Reshaping a minibinder against aspartyl-tRNA amidotransferase

The starting design is a small helical binder that lays its first helix against a mostly helical face of aspartyl-tRNA amidotransferase from Chloroflexota. All structures and outcomes here are computed, and none has been measured.

Target: MSELSEKISSDLADAMRQKNEPKKTALRMVKAAIRNEEIASQTTLDDQGIVNVISKMSKQYNDSITQFKSANRDDLVQKEQTELNVLLEYLPQQLTEDEITQIAKDILSNLNEENRSNFGMIMKEIMPKLKGQADGSIVSKIVKDLL

Starting design: QSSARENLAKKRFILKRVLYHFGQENGDDDIDEDDIEEMVRELYPIFKNMPGGGVGPDEVEAMVRAQIAEDRQ

Predicted structure:
């Protein structure tokens, strides 16, 4: 059992005792996603593996928020944001757009001229350095703006 | 990377979220035909604007019914 897995299980038990429904729901979904990933990969996830699962879930919640906003469903946006905030507690501190921009500029300055025009290569270099600290769609937009 | 499978997965995630929120508002009561019609009315505008091409209301209804049946198992 990883340290993060034990923390999540303990926090779920606490959320149940406190009747914190958004946190209970979010953490139950996290544990289900971890189990599904462990089954699919035939492995047991370490802390980084769990962070990767939660980061993927946070992207799904952000996508839902975008869609609910465009449908003028602020009631659903609020509910989703509350659960997303729970997920973010388990991720490394999220980078601001300015911090993402600085990291992207540094990586681009270290690439040779041939690789600087290859968006897929650039993203392949950038995303591992951000490991759960940034939404890939935000990173993609920032990188495109810098090219 | 935005394959048809990924686009469908995004729609299925949103469907589950709408059904979850709908269930919290309506409690444990059986979902009737008026409820399904309401869910389709809520989901269709959302799905219409998502990547991967449009879906018709009949396709949205089929997705809703399939998910309800899956959840009852």
């Amino acid at each position: 059992m990883s340290e993060l897995s034990e923390k999540i299980s303990s926090d779920l038990a606490d959320a149940m005792r406190q009747k914190n429904e958004p946190k209970k729901t979010a953490l139950r979904m996290v544990k289900a996603a971890i189990r599904n990933e462990e089954i699919a990969s035939q492995t047991t996830l370490d802390d980084q593996g769990i962070v990767n699962v939660i980061s993927k879930m946070s992207k799904q919640y952000n996508d839902s928020i975008t869609q609910f906003k465009s449908a003028n469903r602020d009631d659903l946006v609020q509910k989703e944001q509350t659960e997303l905030n729970v997920l973010l507690e388990y991720l490394p501190q999220q980078l601001t757009e300015d911090e993402i921009t600085q990291i992207a500029k540094d990586i681009l300055s270290n690439l040779n001229e041939e690789n600087r025009s290859n968006f897929g290569m650039i993203m392949k270099e950038i995303m591992p350095k951000l490991k759960g600290q940034a939404d890939g769609s935000i990173v993609s937009k920032i990188v495109k703006d810098l090219l | 990377q935005s394959s048809a499978r990924e686009n469908l997965a995004k729609k299925r995630f949103i469907l589950k979220r709408v059904l979850y929120h709908f269930g919290q508002e309506n409690g444990d009561d059986d979902i009737d035909e008026d409820d399904i019609e309401e869910m389709v009315r809520e989901l269709y505008p959302i799905f219409k604007n998502m990547p991967g091409g449009g879906v018709g209301p009949d396709e949205v209804e089929a997705m809703v019914r399939a998910q309800i049946a899956e959840d009852r198992q």

The binder's Ile14, Val18 and Ile46 gather around the target's Phe68, while its Arg17, Glu25 and Glu42 form salt bridges. Each trial alters the template, meaning the best design so far, and is compared with it.

1. Does M50Q raise, lower or preserve predicted binding? The binder's Met50, in a loop, rests against the target's Gln67. The change lowers it. Gln50 only grazes Gln67, although the binder's Lys10 now meets the target's Asp63 and its His21 hydrogen-bonds to Glu80. A polar amide may suit this spot less well than methionine.

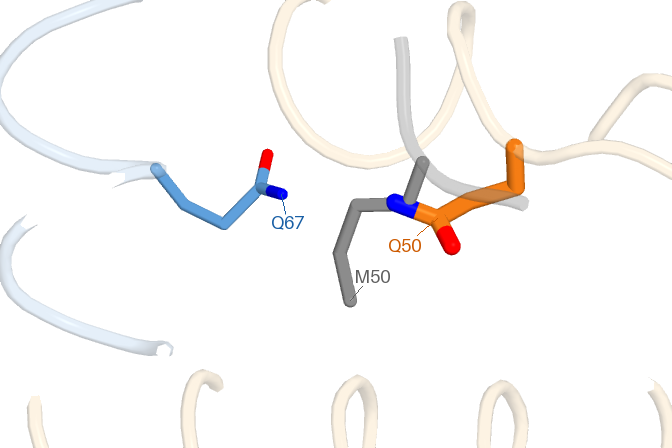
M50Q beside the target's Gln67, with the old side chain gray, the new one orange and target residues blue. These views use one predicted model apiece and draw its polar contacts as dashes; the discussion ignores those that don't recur across predictions.

2. If M50A trims that same methionine away from the target's Gln67, is the predicted binder stronger or weaker? Neither; it is comparable. Ala50 also only grazes Gln67. The same two contacts appear elsewhere, plus a hydrogen bond from the binder's Ile46 backbone to Gln67. That bond may compensate, and lost packing alone seems not to explain glutamine's cost.

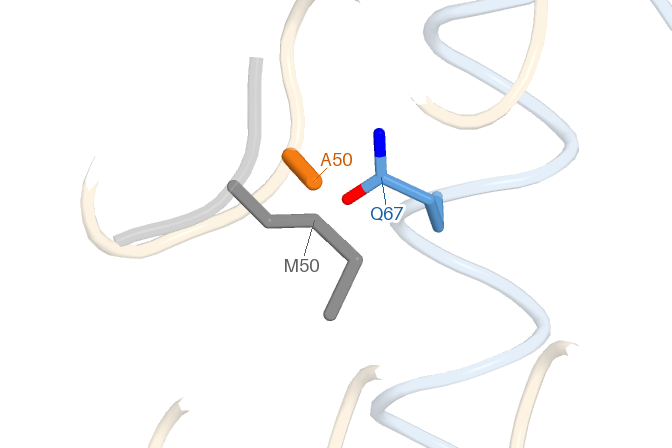
M50A beside the target's Gln67.

3. Keep, cut or indifferent on R17E, V18A and Y20W together? On the first helix, Arg17 lies against the target's Tyr61 and Glu80 and forms salt bridges with Glu80 and Glu83. Val18 touches the target's Phe68, and Tyr20 packs and hydrogen-bonds with its Thr25. Cut; predicted binding worsens sharply, and no reliable placement emerges. A glutamate facing two target glutamates is a plausible culprit, but the changes are not separated here.

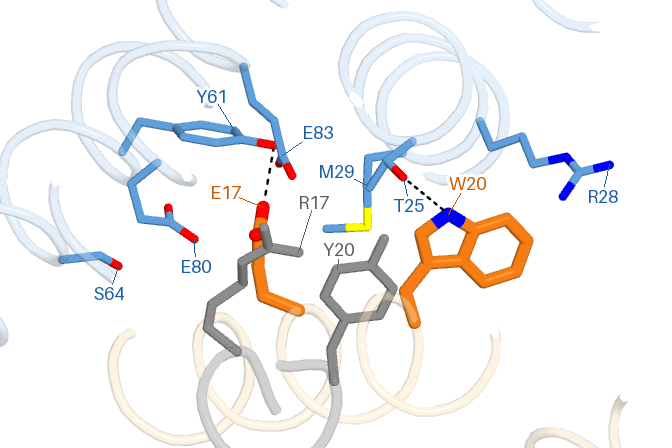
R17E and Y20W with the target's Thr25, Arg28, Met29, Tyr61, Ser64, Glu80 and Glu83.

4. What does F13Y do to predicted binding? Phe13, on the first helix, leans on the target's Gln60 and Tyr61. The change raises it, and this becomes the template. Tyr13 retains only the Gln60 contact, and the binder's His21 hydrogen-bonds to the target's Glu80. That bond also appeared with both Met50 replacements, so the contacts do not readily explain the gain.

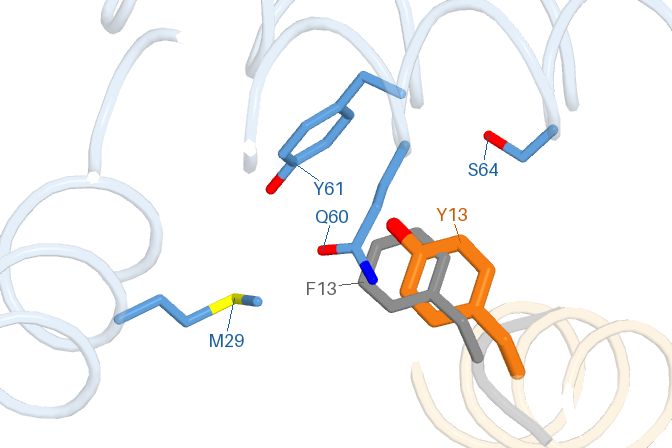
F13Y with the target's Met29, Gln60, Tyr61 and Ser64.

5. Would E25Q make a stronger or weaker binder? Glu25, late in the first helix, forms a salt bridge with the target's Lys79. Neither, by prediction. Neutral Gln25 hardly reaches Lys79, which suggests that the bridge contributes little, as is common for exposed charge pairs.

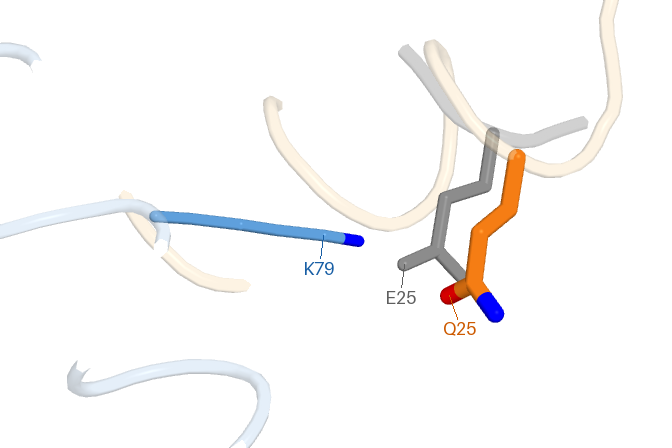
E25Q beside the target's Lys79.

6. What is the call on V60I? The binder's Val60 sits in the third helix, without lasting target contact. Keep; predicted binding improves, and the template takes the change. Ile60 stays clear of the target too, but the binder's Asn49 gains a hydrogen bond to the backbone of the target's Ser70. The extra methyl group may act indirectly, by adjusting the binder's internal packing.

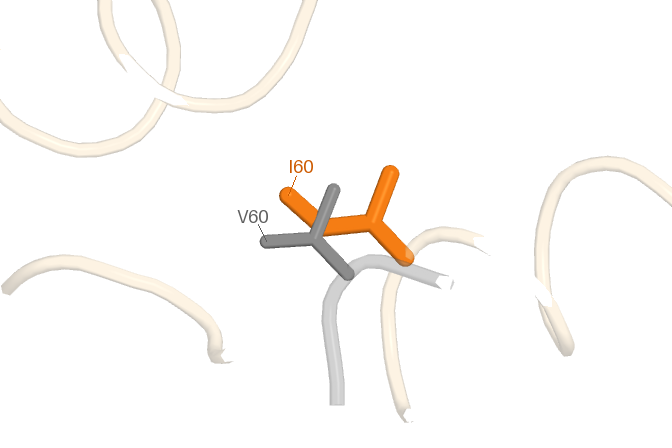
V60I, with no target residue near enough to draw.

7. Does V18A alone raise, lower or preserve predicted binding? The binder's Val18 presses against the target's Phe68. It preserves it. Ala18 still reaches Phe68, and the binder's Arg17, Phe22 and Ile46 gain contacts with the target's Met29, Leu76 and Gln67 respectively, while the Asn49 hydrogen bond disappears. Neighbors seem able to settle around a smaller nonpolar residue.

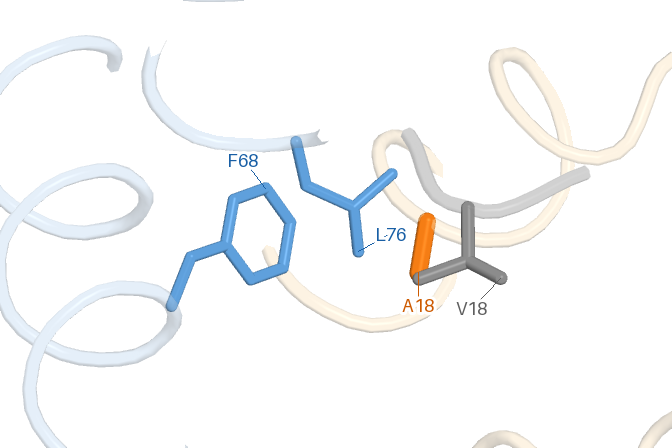
V18A with the target's Phe68 and Leu76.

8. With K10L, Y13L and Y20H together on the first helix, is the result stronger or weaker? Lys10 has no persistent contact, Tyr13 touches the target's Gln60, and Tyr20 packs and hydrogen-bonds with its Thr25. Stronger, in the prediction, and all three enter the template. Leu10 meets the target's Gln67, Leu13 holds on to Gln60, and His20 trades Thr25 for a hydrogen bond to Glu83. The binder's Arg17 adds a hydrogen bond to the target's Tyr61 and packing on Phe68, its His21 packs against Glu80, and its Asn49 loses the bond to Ser70. The helix may seat more snugly, though no single change can claim the credit.

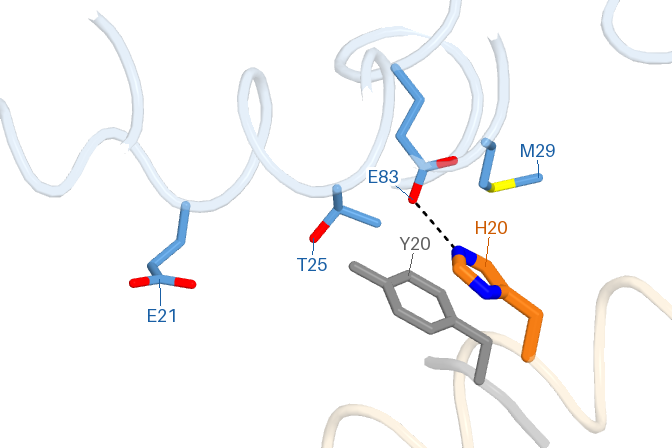
Y20H with the target's Glu21, Thr25, Met29 and Glu83.

9. Keep, cut or indifferent on E42S, N49P and G53P? In the second helix, Glu42 forms a salt bridge with the target's Arg73, and Asn49 brushes its Ser70 and Ala71. Gly53, in the following loop, has no regular contact. Cut; predicted binding falls steeply, and the binder finds no dependable position. The lost charge or either rigid proline could be responsible.

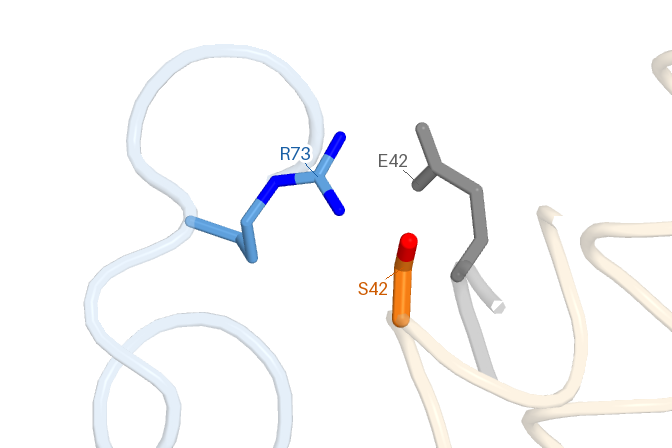
E42S beside the target's Arg73, with the variant overlaid on the earlier design's pose.

10. How does predicted binding respond to N49P by itself? The binder's Asn49 only skims the target's Ser70 and Ala71. The change lowers it greatly. The binder sits differently, and Pro49 makes no lasting contact. Proline lacks a backbone amide hydrogen and probably distorts the end of the second helix. This change could account for the previous result by itself.

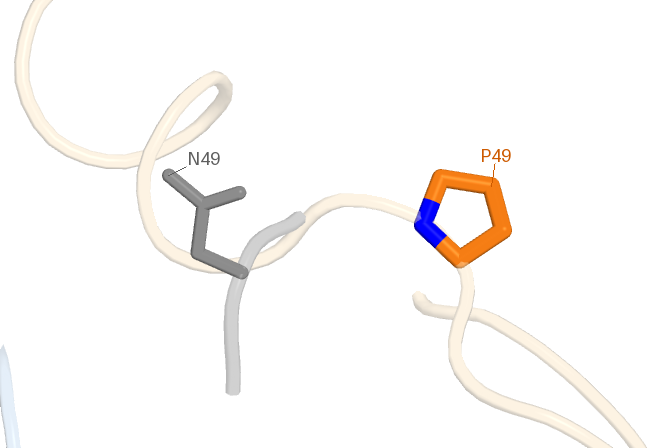
N49P, with the old binder overlaid on the new pose and no target residue near enough to draw.

11. Is the binder stronger or weaker with E42S alone, which removes the salt bridge to the target's Arg73? Neither; predicted binding is comparable. Ser42 hydrogen-bonds to Arg73 instead, so a neutral polar partner appears sufficient.

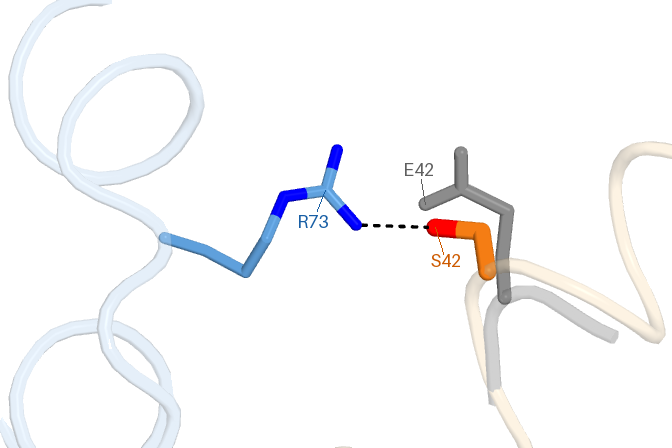
E42S beside the target's Arg73.

12. Keep, cut or indifferent on D71N? The binder's Asp71, in the third helix, has no sustained target contact. Cut; predicted binding worsens. Asn71 makes none either, yet the binder takes a different pose. The contacts offer no explanation.

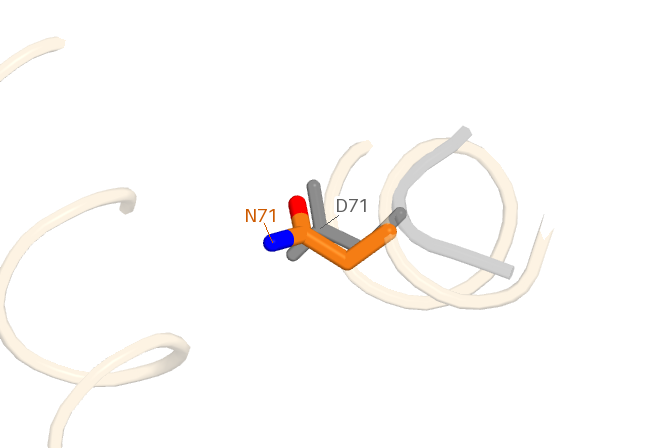
D71N, with the old binder overlaid on the new pose and no target residue near enough to draw.

13. Does R17H raise, lower or preserve predicted binding? The binder's Arg17 packs against the target's Tyr61, Phe68 and Glu80, hydrogen-bonds to Tyr61, and pairs its charge with Glu80 and Glu83. The change lowers it drastically. His17 holds no steady contact, and the binder repositions. Shorter and mostly neutral, histidine probably cannot supply the reach and positive charge that this acidic patch favors, and the glutamate tried earlier lacks both too.

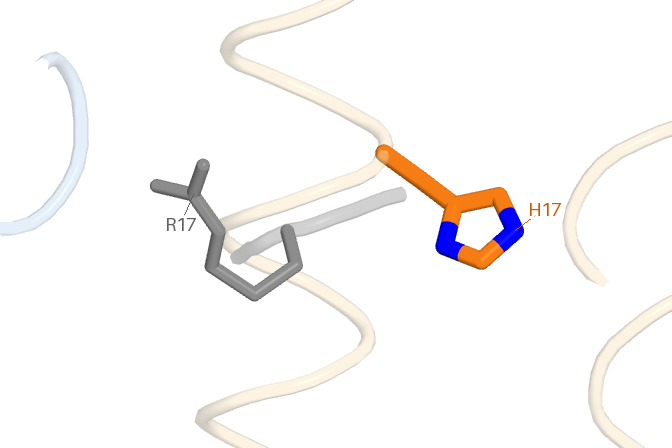
R17H, with the old binder overlaid on the new pose and no target residue near enough to draw.

14. Would I14R give a stronger or weaker binder? Ile14, on the first helix, nestles among the target's Ser64, Gln67 and Phe68. Much weaker, by prediction, with no trustworthy placement. A long, charged side chain probably fits poorly in this close-packed spot and is costly to bury.

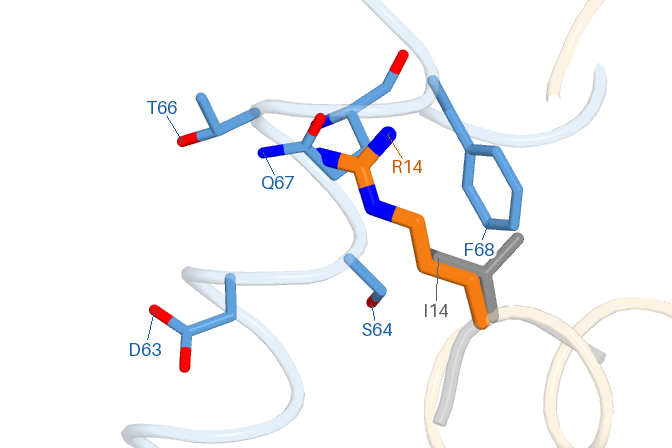
I14R with the target's Asp63, Ser64, Thr66, Gln67 and Phe68, the variant overlaid on the earlier design's pose.

15. What is the call on P51G, G53P and G54P? All lie in the binder's loop, where Pro51 brushes the target's Gln67 and neither glycine has a steady contact. Indifferent; predicted binding is flat. None of the new residues engages the target, though the binder's Asn49 hydrogen-bonds to the backbone and side chain of the target's Ser70. This loop seems to accept prolines, at least in this combination.

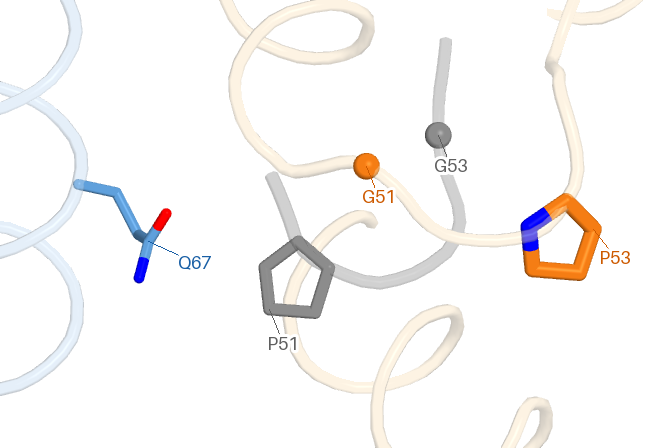
P51G and G53P with the target's Gln67.

16. Do G23Q, E25D and G54P raise, lower or preserve predicted binding? Gly23 in the first helix and Gly54 in the loop have no lasting contacts, while Glu25 pairs with the target's Lys79. They preserve it. Asp25 maintains the salt bridge, Gln23 and Pro54 stay clear, and the binder's Glu42 adds packing against the target's Arg73. The interface is probably too little altered to matter.

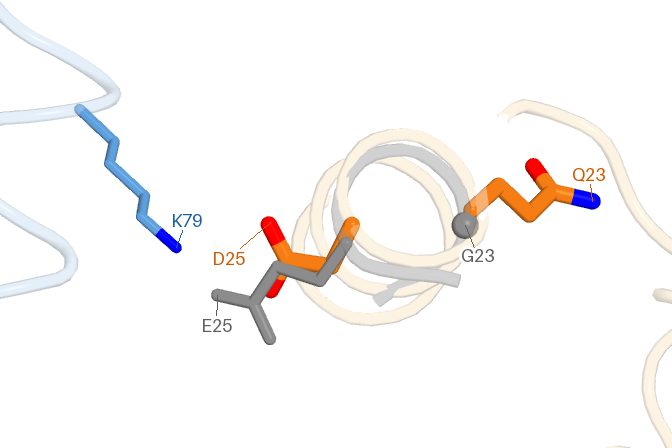
E25D and G23Q with the target's Lys79.

The best design overall is the template from trial 8, which differs from the start by K10L, F13L, Y20H and V60I. Its predicted binding is far better than the starting design's, and its interface is modelled with confidence.

Final design: QSSARENLALKRLILKRVLHHFGQENGDDDIDEDDIEEMVRELYPIFKNMPGGGVGPDEIEAMVRAQIAEDRQ

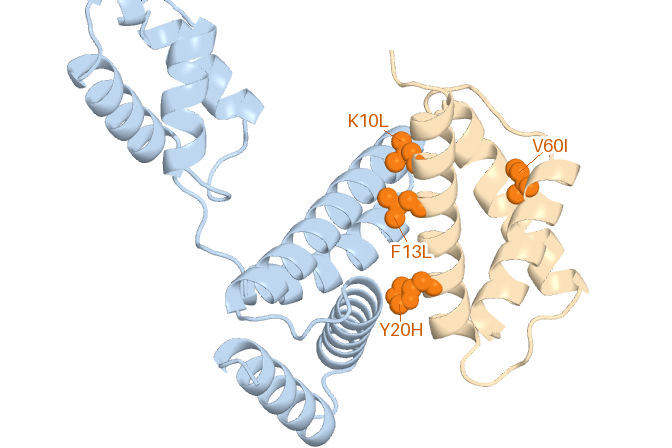
The final complex, with the target pale blue, the binder pale orange and side chains that differ from the start as orange spheres.

What does this target want from a binder? The predictions favor two anchors on the first helix: a nonpolar side chain like Ile14 against the target's Ser64, Gln67 and Phe68, and the long, positive Arg17 reaching its Tyr61, Glu80 and Glu83. The binder's Val18 and Ile46 complete the packing around Phe68, with alanine also accepted at 18. Leu10, Leu13 and His20 are favored as a set, facing the target's Gln67, Gln60 and Glu83, while the binder's His21 meets Leu76, Lys79 and Glu80. Isoleucine is preferred to valine at binder position 60, away from the interface.

The outer salt bridges appear negotiable, since binder position 25 accepts glutamine and position 42 accepts serine. The predictions argue most strongly against arginine at 14, losing arginine at 17 and proline at 49, and more moderately against glutamine at 50 and asparagine at 71.